User: The target is the chaperone NapD from Pseudomonadota.

Target sequence: MNITGVLVRALPARFPEALAALRNIAGVEIHAAEEDGGRIVLTLEDGAGYSVEDSLLKVHLIDCISDAALVYQYSDENLMKEMTA

Starting minibinder: SNKKRQLRKLLNKLRAALRALQSGEISPNEFVFLFRIIVLALQVVVGENKDLERIEREFKRAVSEAKSDKELQRVNERFAKELDRIIKKLIAQ

Predicted complex (target, then binder):
């Protein structure tokens, strides 16, 4: 499992549009939204037919989103590598 | 209000994550990730908050010092209870 935490900045004037567009991306879960500052906390997860990398590109292509910063990452492969050492 | 609704939702997410940790459904390291996401989300909802800054700093340190999955489990459970208390306090404001 690959999962990434992302802090998104959206134009406050188009905030409902940004939320709607983000909800259409496979593997996205929205955890918090603060309209006045245009901030959204979300996670992107790998799944059947979609990946964190492709979903992150889709986030950047939303024209009312001005920034997307990767904050945290988690991967089962990293944990499996550590456990085999 | 919208803020209080989000705080209650994040409290429910924390409690669900703790149950999943205790049942073995998620690993201690997966809980660490979820905990940090919830703290970040709380900071976005409420803005600067000394309790949230302190718990993030203390959690990060406690996680780095844990030497086994068993120790990490105990750290996760302790901080989940402390964050639960912080979120309830935020909702009451």
């Amino acid at each position: 499992m690959n999962i990434t935490g992302v802090l998104v900045r959206a134009l406050p004037a188009r905030f409902p549009e940004a939320l709607a567009a983000l909800r259409n991306i496979a593997g996205v879960e929205i955890h918090a939204a603060e309209e006045d500052g245009g901030r959204i906390v979300l996670t992107l997860e790998d799944g059947a037919g979609y990946s964190v990398e492709d979903s992150l590109l889709k986030v950047h292509l939303i024209d009312c989103i001005s920034d997307a910063a990767l904050v945290y990452q988690y991967s089962d492969e990293n944990l499996m590598k550590e456990m085999t050492a | 209000s919208n803020k209080k609704r989000q705080l209650r939702k994040l409290l429910n997410k924390l409690r669900a994550a703790l149950r999943a940790l205790q049942s073995g459904e998620i690993s201690p390291n997966e809980f660490v990730f979820l905990f940090r996401i919830i703290v970040l989300a709380l900071q976005v909802v409420v803005g600067e908050n000394k309790d949230l800054e302190r718990i993030e700093r203390e959690f990060k340190r406690a996680v780095s010092e844990a030497k086994s999955d068993k120790e990490l489990q105990r750290v996760n459970e302790r901080f989940a209870k402390e964050l639960d208390r912080i979120i309830k306090k935020l909702i009451a404001q």

Model: All structures and binding outcomes here are computed predictions, not laboratory measurements.

User: The first trial combines binder edits Gln6→Asn, Phe33→Trp and Leu40→Arg. On the target, Gln6 hydrogen-bonds to Ala33's backbone, Phe33 sits against Ile3, Thr4, Thr43, Tyr72, Gln73 and Tyr74, and Leu40 meets Val41, Val71 and Tyr72. How does predicted affinity compare?

Model: It falls far short of the start, with no reliable placement on the target. Arginine probably suits the valine patch poorly and tryptophan may crowd its site, but neither is tested alone.

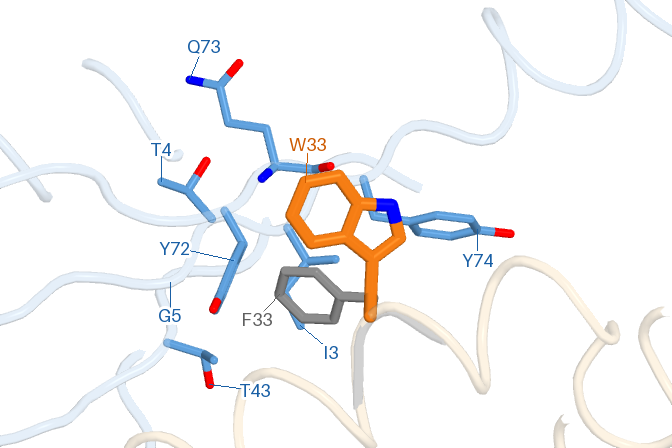
Phe33→Trp overlaid on the earlier pose near target Ile3, Tyr72 and Tyr74, with the old side chain gray, the new orange and target residues blue. The close-ups each come from a single predicted structure, whose polar contacts are dashed; the description keeps to bonds found in a majority of the models.

User: Leu10 in helix 1 only grazes target His31. Does Leu10→Asn make a weaker binder?

Model: Not weaker; predicted stronger, in fact, and this becomes the working design. Asn10 hydrogen-bonds to His31's backbone, while binder Lys9 and Lys13 gain hydrogen bonds to the target's Ile30 backbone and His31, respectively. An amide likely satisfies this strand's exposed backbone as leucine cannot.

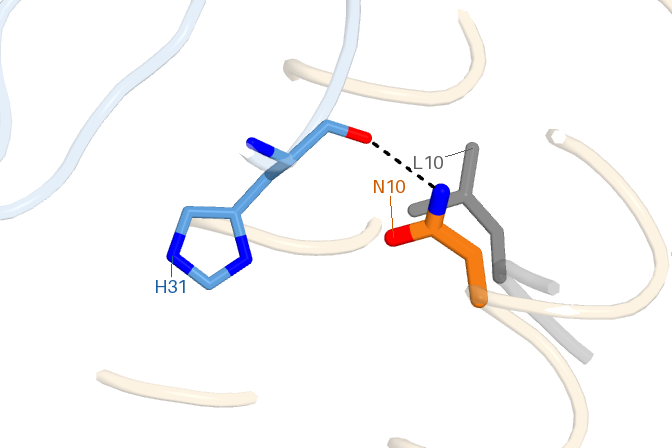
Leu10→Asn beside target His31.

User: Gln6 bonds to target Ala33, Arg36 lies against target Tyr72 and Met80, and Ala41 against target His31 and Val41. How do Gln6→Asn, Arg36→Glu and Ala41→Glu affect recognition?

Model: Predicted recognition suffers badly, and no dependable complex emerges. Burying glutamate where alanine fits is a plausible cause, though the other edits may contribute.

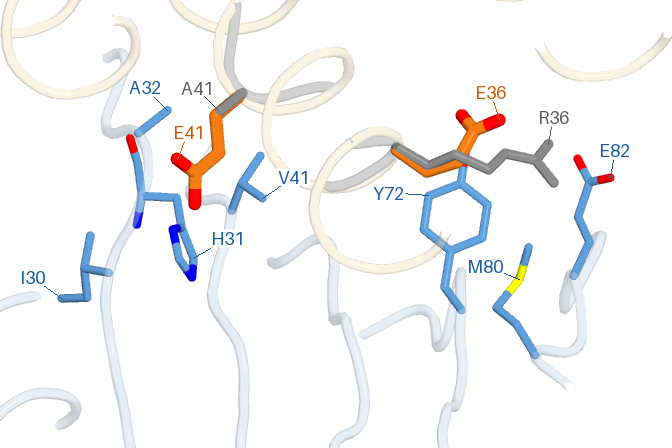
Ala41→Glu and Arg36→Glu overlaid on the earlier pose near target His31, Val41, Tyr72 and Met80.

User: Asn29 in helix 2 brushes target Tyr74. How does Asn29→Ile compare with the working design?

Model: It falls short in predicted affinity. Yet Ile29 contacts target Tyr74, Asn78, Leu79 and Met80, and binder Ser27 and Val32 also reach this tail of the target. The added contacts don't explain the loss.

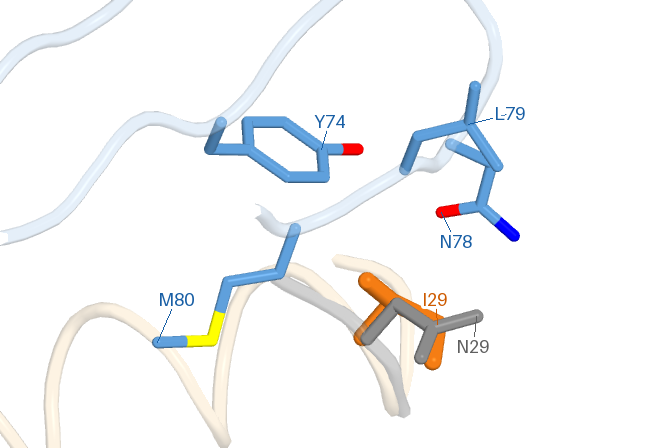
Asn29→Ile with target Tyr74, Asn78, Leu79 and Met80.

User: Glu30 touches target Met1 and Tyr74, Arg36 touches target Tyr72 and Met80, and Lys60 forms a salt bridge with target Glu82. Do Glu30→Gln, Arg36→Asn and Lys60→Asp weaken binding?

Model: Yes, the predicted binding is weaker. Gln30 keeps only Tyr74, Asn36 only Tyr72, and Asp60 loses the salt bridge. That charge reversal may matter, but it isn't isolated.

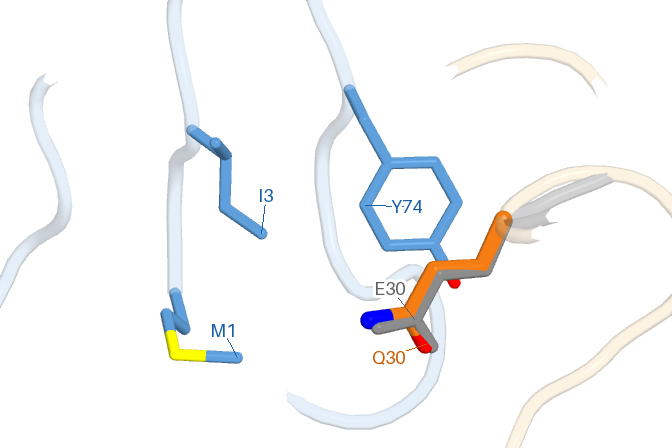
Glu30→Gln with target Met1, Ile3 and Tyr74.

User: Phe33 fills its site around target Ile3 and Tyr72, Glu56 skims Tyr72, and Lys60 pairs with target Glu82. What do Phe33→Ala, Glu56→Phe and Lys60→Met do to recognition?

Model: It suffers greatly in the prediction. Ala33 retains only Tyr72 and Tyr74, Phe56 and Met60 make no lasting contact, and binder Ser27 loses its hydrogen bond to Tyr74. Removing the ring probably leaves a hollow, although three edits share the result.

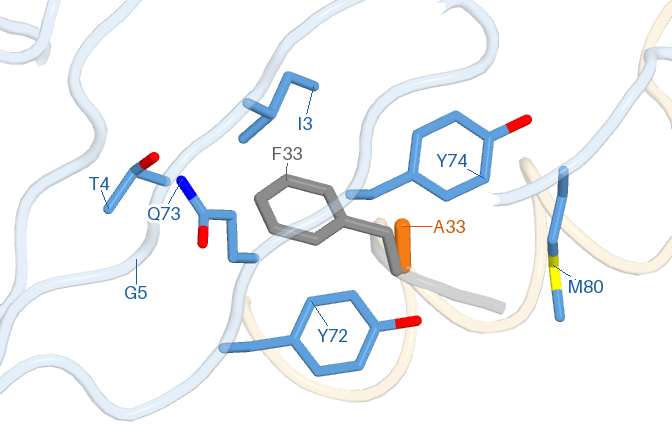
Phe33→Ala with target Ile3, Thr4, Tyr72, Gln73 and Tyr74.

User: Glu65 in helix 3 has no regular target partner. How does Glu65→Arg compare?

Model: It closely matches the working design in predicted affinity and isn't kept. Arg65 also stays clear of the target, so charge here seems unimportant.

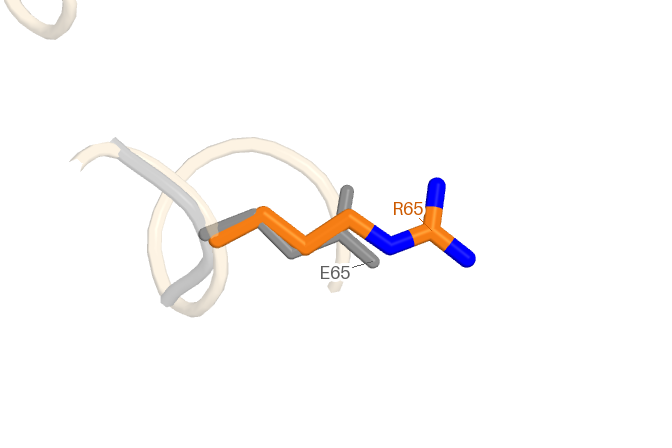
Glu65→Arg, with no target residue close enough to draw.

User: Along helix 2, Arg36 meets target Tyr72 and Met80, Leu40 target Val41 and Val71, and Val44 target Ala32, Arg39 and Val41. Do Arg36→Ile, Leu40→Ala and Val44→Ala weaken binding?

Model: Yes, it is predicted to be far weaker. Ile36 keeps Tyr72 and Ala40 both valines, while Ala44 has just a backbone hydrogen bond to Arg39. Binder Ser27 and Ile37 also lose contacts. The two alanines likely cover the hydrophobic surface too thinly.

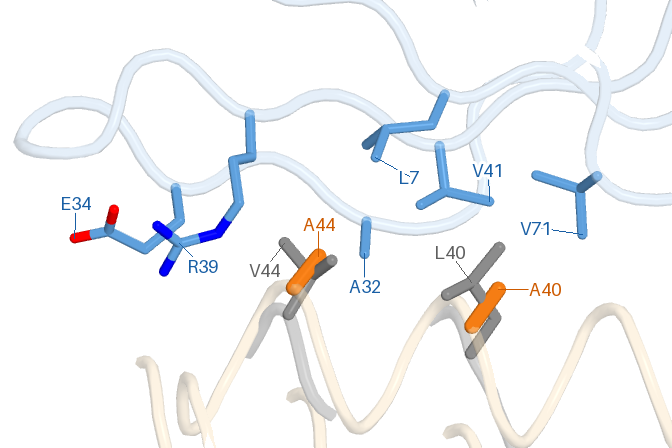
Val44→Ala and Leu40→Ala with target Ala32, Arg39, Val41 and Val71.

User: Lys3 lies off the interface, Asn29 grazes target Tyr74, and Glu30 touches target Met1 and Tyr74. How do Lys3→Glu, Asn29→Gln and Glu30→Lys affect recognition?

Model: Predicted recognition improves, and all three enter the working design. Glu3 stays off the target, Gln29 still grazes Tyr74, and Lys30 rests against that ring. Lysine may suit this acidic target better, but the contacts don't explain the gain or single out an edit.

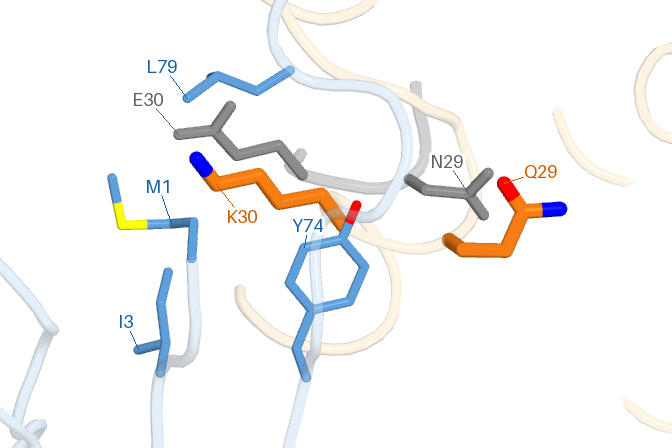
Glu30→Lys and Asn29→Gln with target Met1, Ile3, Tyr74 and Leu79.

User: Glu58 in helix 3 doesn't engage the target. How does Glu58→Asp compare?

Model: Predicted affinity is about level, so the working design stands. Asp58 keeps the charge and is likewise uninvolved.

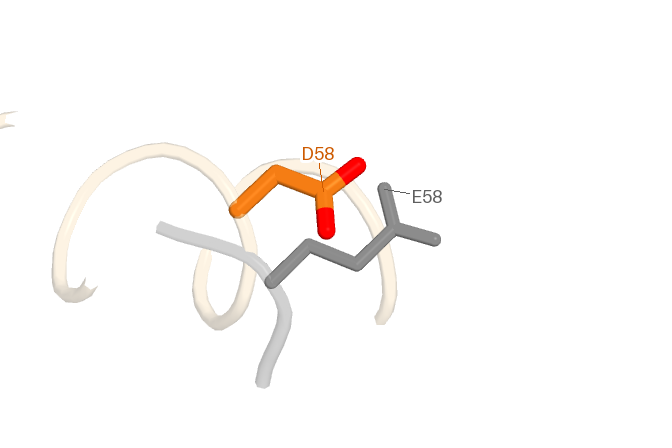
Glu58→Asp, with no target residue within drawing range.

User: Gln6 bonds to target Ala33, loop residue Glu25 has no partner, and Val44 covers target Ala32, Arg39 and Val41. Do Gln6→Trp, Glu25→Lys and Val44→Met weaken binding?

Model: Yes, the computed result is much weaker. Trp6 meets target Ala32 and bonds to His31's backbone, Met44 additionally reaches target Glu34 and Ile40, and Lys25 stays free. However, binder Lys9, Asn10 and Lys13 lose their bonds to the target backbone. The added bulk may displace helix 1.

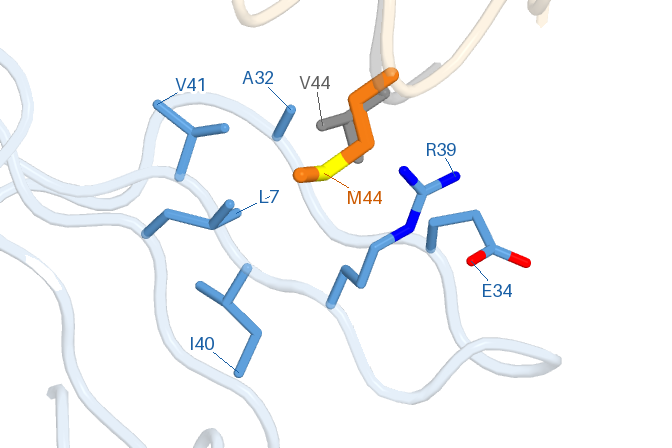
Val44→Met with target Ala32, Glu34, Arg39, Ile40 and Val41.

User: Lys9 bonds to target Ile30's backbone, Gln29 brushes target Tyr74, and Val45 touches target Ala32. What do Lys9→Phe, Gln29→Trp and Val45→Asn do to recognition?

Model: Modelled recognition suffers severely. Phe9 and Asn45 only skim the target, Trp29 leans on target Leu79, and binder Lys13 loses its bonds to Ile30 and His31. Phenylalanine's side chain cannot hydrogen-bond as lysine's does, which may be part of the cost.

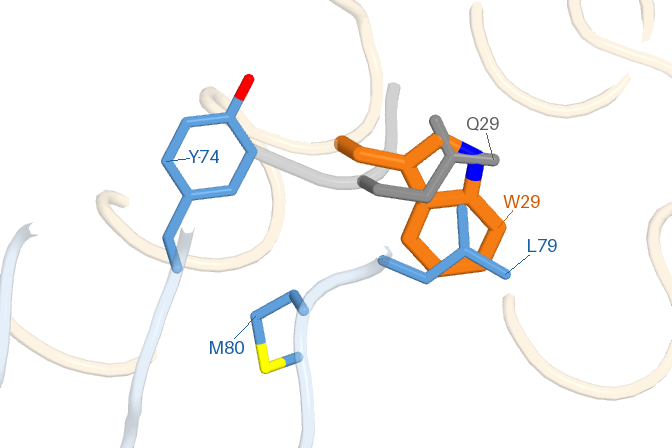
Gln29→Trp with target Tyr74, Leu79 and Met80.

User: Ile26, in the loop before helix 2, makes no lasting target contact. How does Ile26→Arg compare?

Model: It falls short of the working design in predicted affinity. Arg26 doesn't engage the target either, yet binder Gln6, Lys9 and Asn10 lose their bonds to its backbone. Isoleucine may help hold the binder's helices in position.

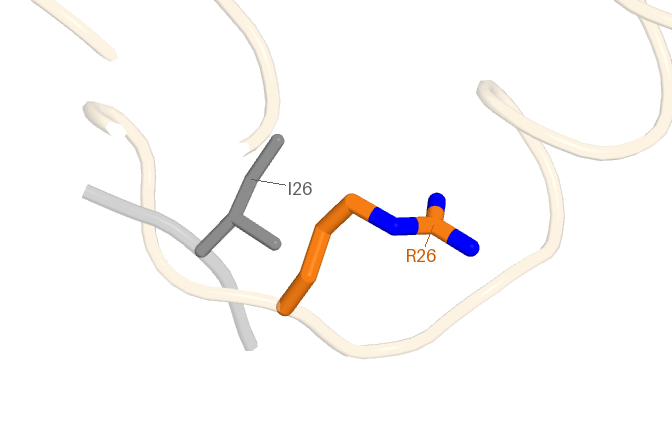
Ile26→Arg, with no target residue near enough to show.

User: Arg36 rests against target Tyr72. Does Arg36→Gln make a weaker binder?

Model: Not weaker, just equivalent in the prediction, and Arg36 stays. Gln36 keeps the Tyr72 contact, suggesting that positive charge is dispensable here.

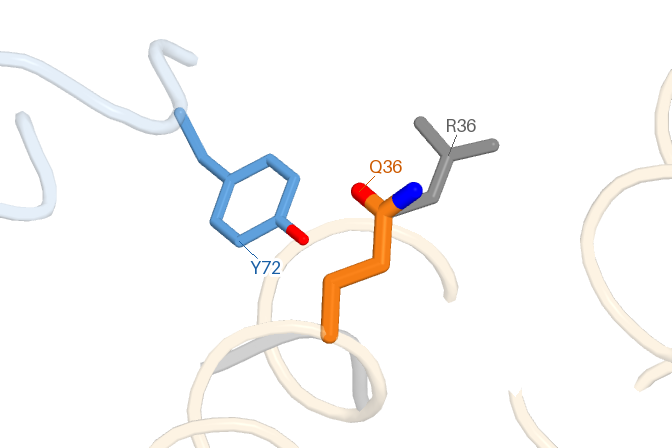
Arg36→Gln beside target Tyr72.

User: Gln6 bonds to target Ala33, Glu25 is free, and Phe33 sits among target Ile3, Thr4, Thr43 and Tyr72 to Tyr74. How do Gln6→Phe, Glu25→Val and Phe33→Tyr affect recognition?

Model: Predicted recognition drops sharply. Phe6 lies against target Ala32, Val25 stays free, and Tyr33 keeps only Ile3, Tyr72 and Tyr74. Binder Lys9, Asn10 and Lys13 lose their bonds to the target backbone, as in the Trp6 variant. A ring at position 6 may dislodge helix 1, and tyrosine's hydroxyl may also fit poorly.

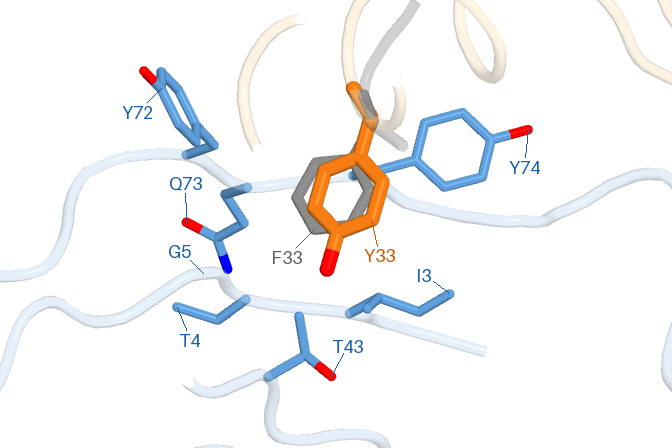
Phe33→Tyr with target Ile3, Thr4, Thr43, Tyr72 and Tyr74.

User: Lys30 touches target Tyr74, Leu40 target Val41 and Val71, and Val45 target Ala32. How does the variant with Lys30→Leu, Leu40→Lys and Val45→Phe compare?

Model: It falls far short in the prediction, with no trustworthy binding arrangement. As in the Arg40 variant, a charge on the valine patch is a likely culprit, though again it has company.

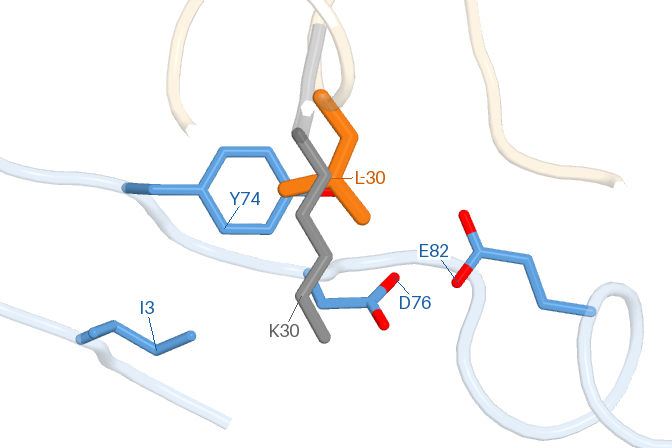
Lys30→Leu overlaid on the earlier pose near target Ile3, Tyr74, Asp76 and Glu82.

User: Which design is best overall, and what does this target want?

Model: The best carries Lys3→Glu, Leu10→Asn, Asn29→Gln and Glu30→Lys. It is predicted to bind better than the start, with a confidently modelled interface.

Final sequence: SNEKRQLRKNLNKLRAALRALQSGEISPQKFVFLFRIIVLALQVVVGENKDLERIEREFKRAVSEAKSDKELQRVNERFAKELDRIIKKLIAQ

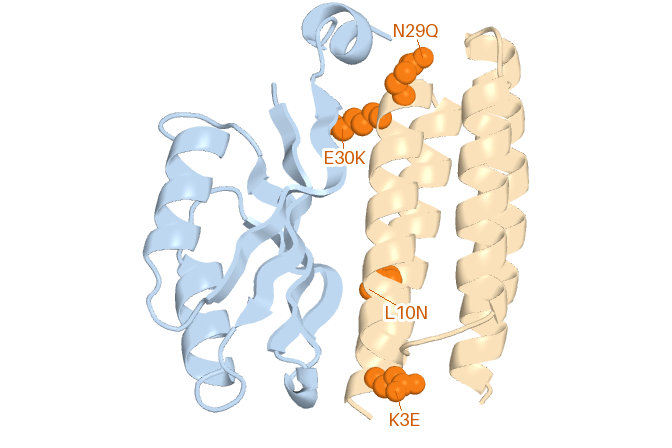
The final complex, with the target pale blue, the binder pale orange and side chains changed from the start as orange spheres.

The predictions favor polar side chains on helix 1. Binder Gln6, Lys9, Asn10 and Lys13 hydrogen-bond to the target backbone at Ile30, His31 and Ala33, and Lys13 pairs with target Glu29. Asn10 is the only edit that helps when tested alone.

On helix 2 they favor closely fitting hydrophobic residues: binder Phe33 between target Ile3 and Tyr72 to Tyr74, then Ile37, Leu40, Ala41, Val44 and Val45 across target His31, Ala32, Val41, Thr43 and Val71. At the rim, binder Ser27 and Lys30 meet target Tyr74, position 29 does best polar, and position 36 accepts arginine or glutamine. Binder positions 58 and 65 tolerate the edits tried.

The predictions argue against arginine replacing binder Ile26 and isoleucine at 29. Less certainly, since these come from combined edits, they argue against rings at 6 or 9, charges at 40 or 41, replacing Phe33, and resizing or adding polarity to the hydrophobic residues at 40, 44 and 45.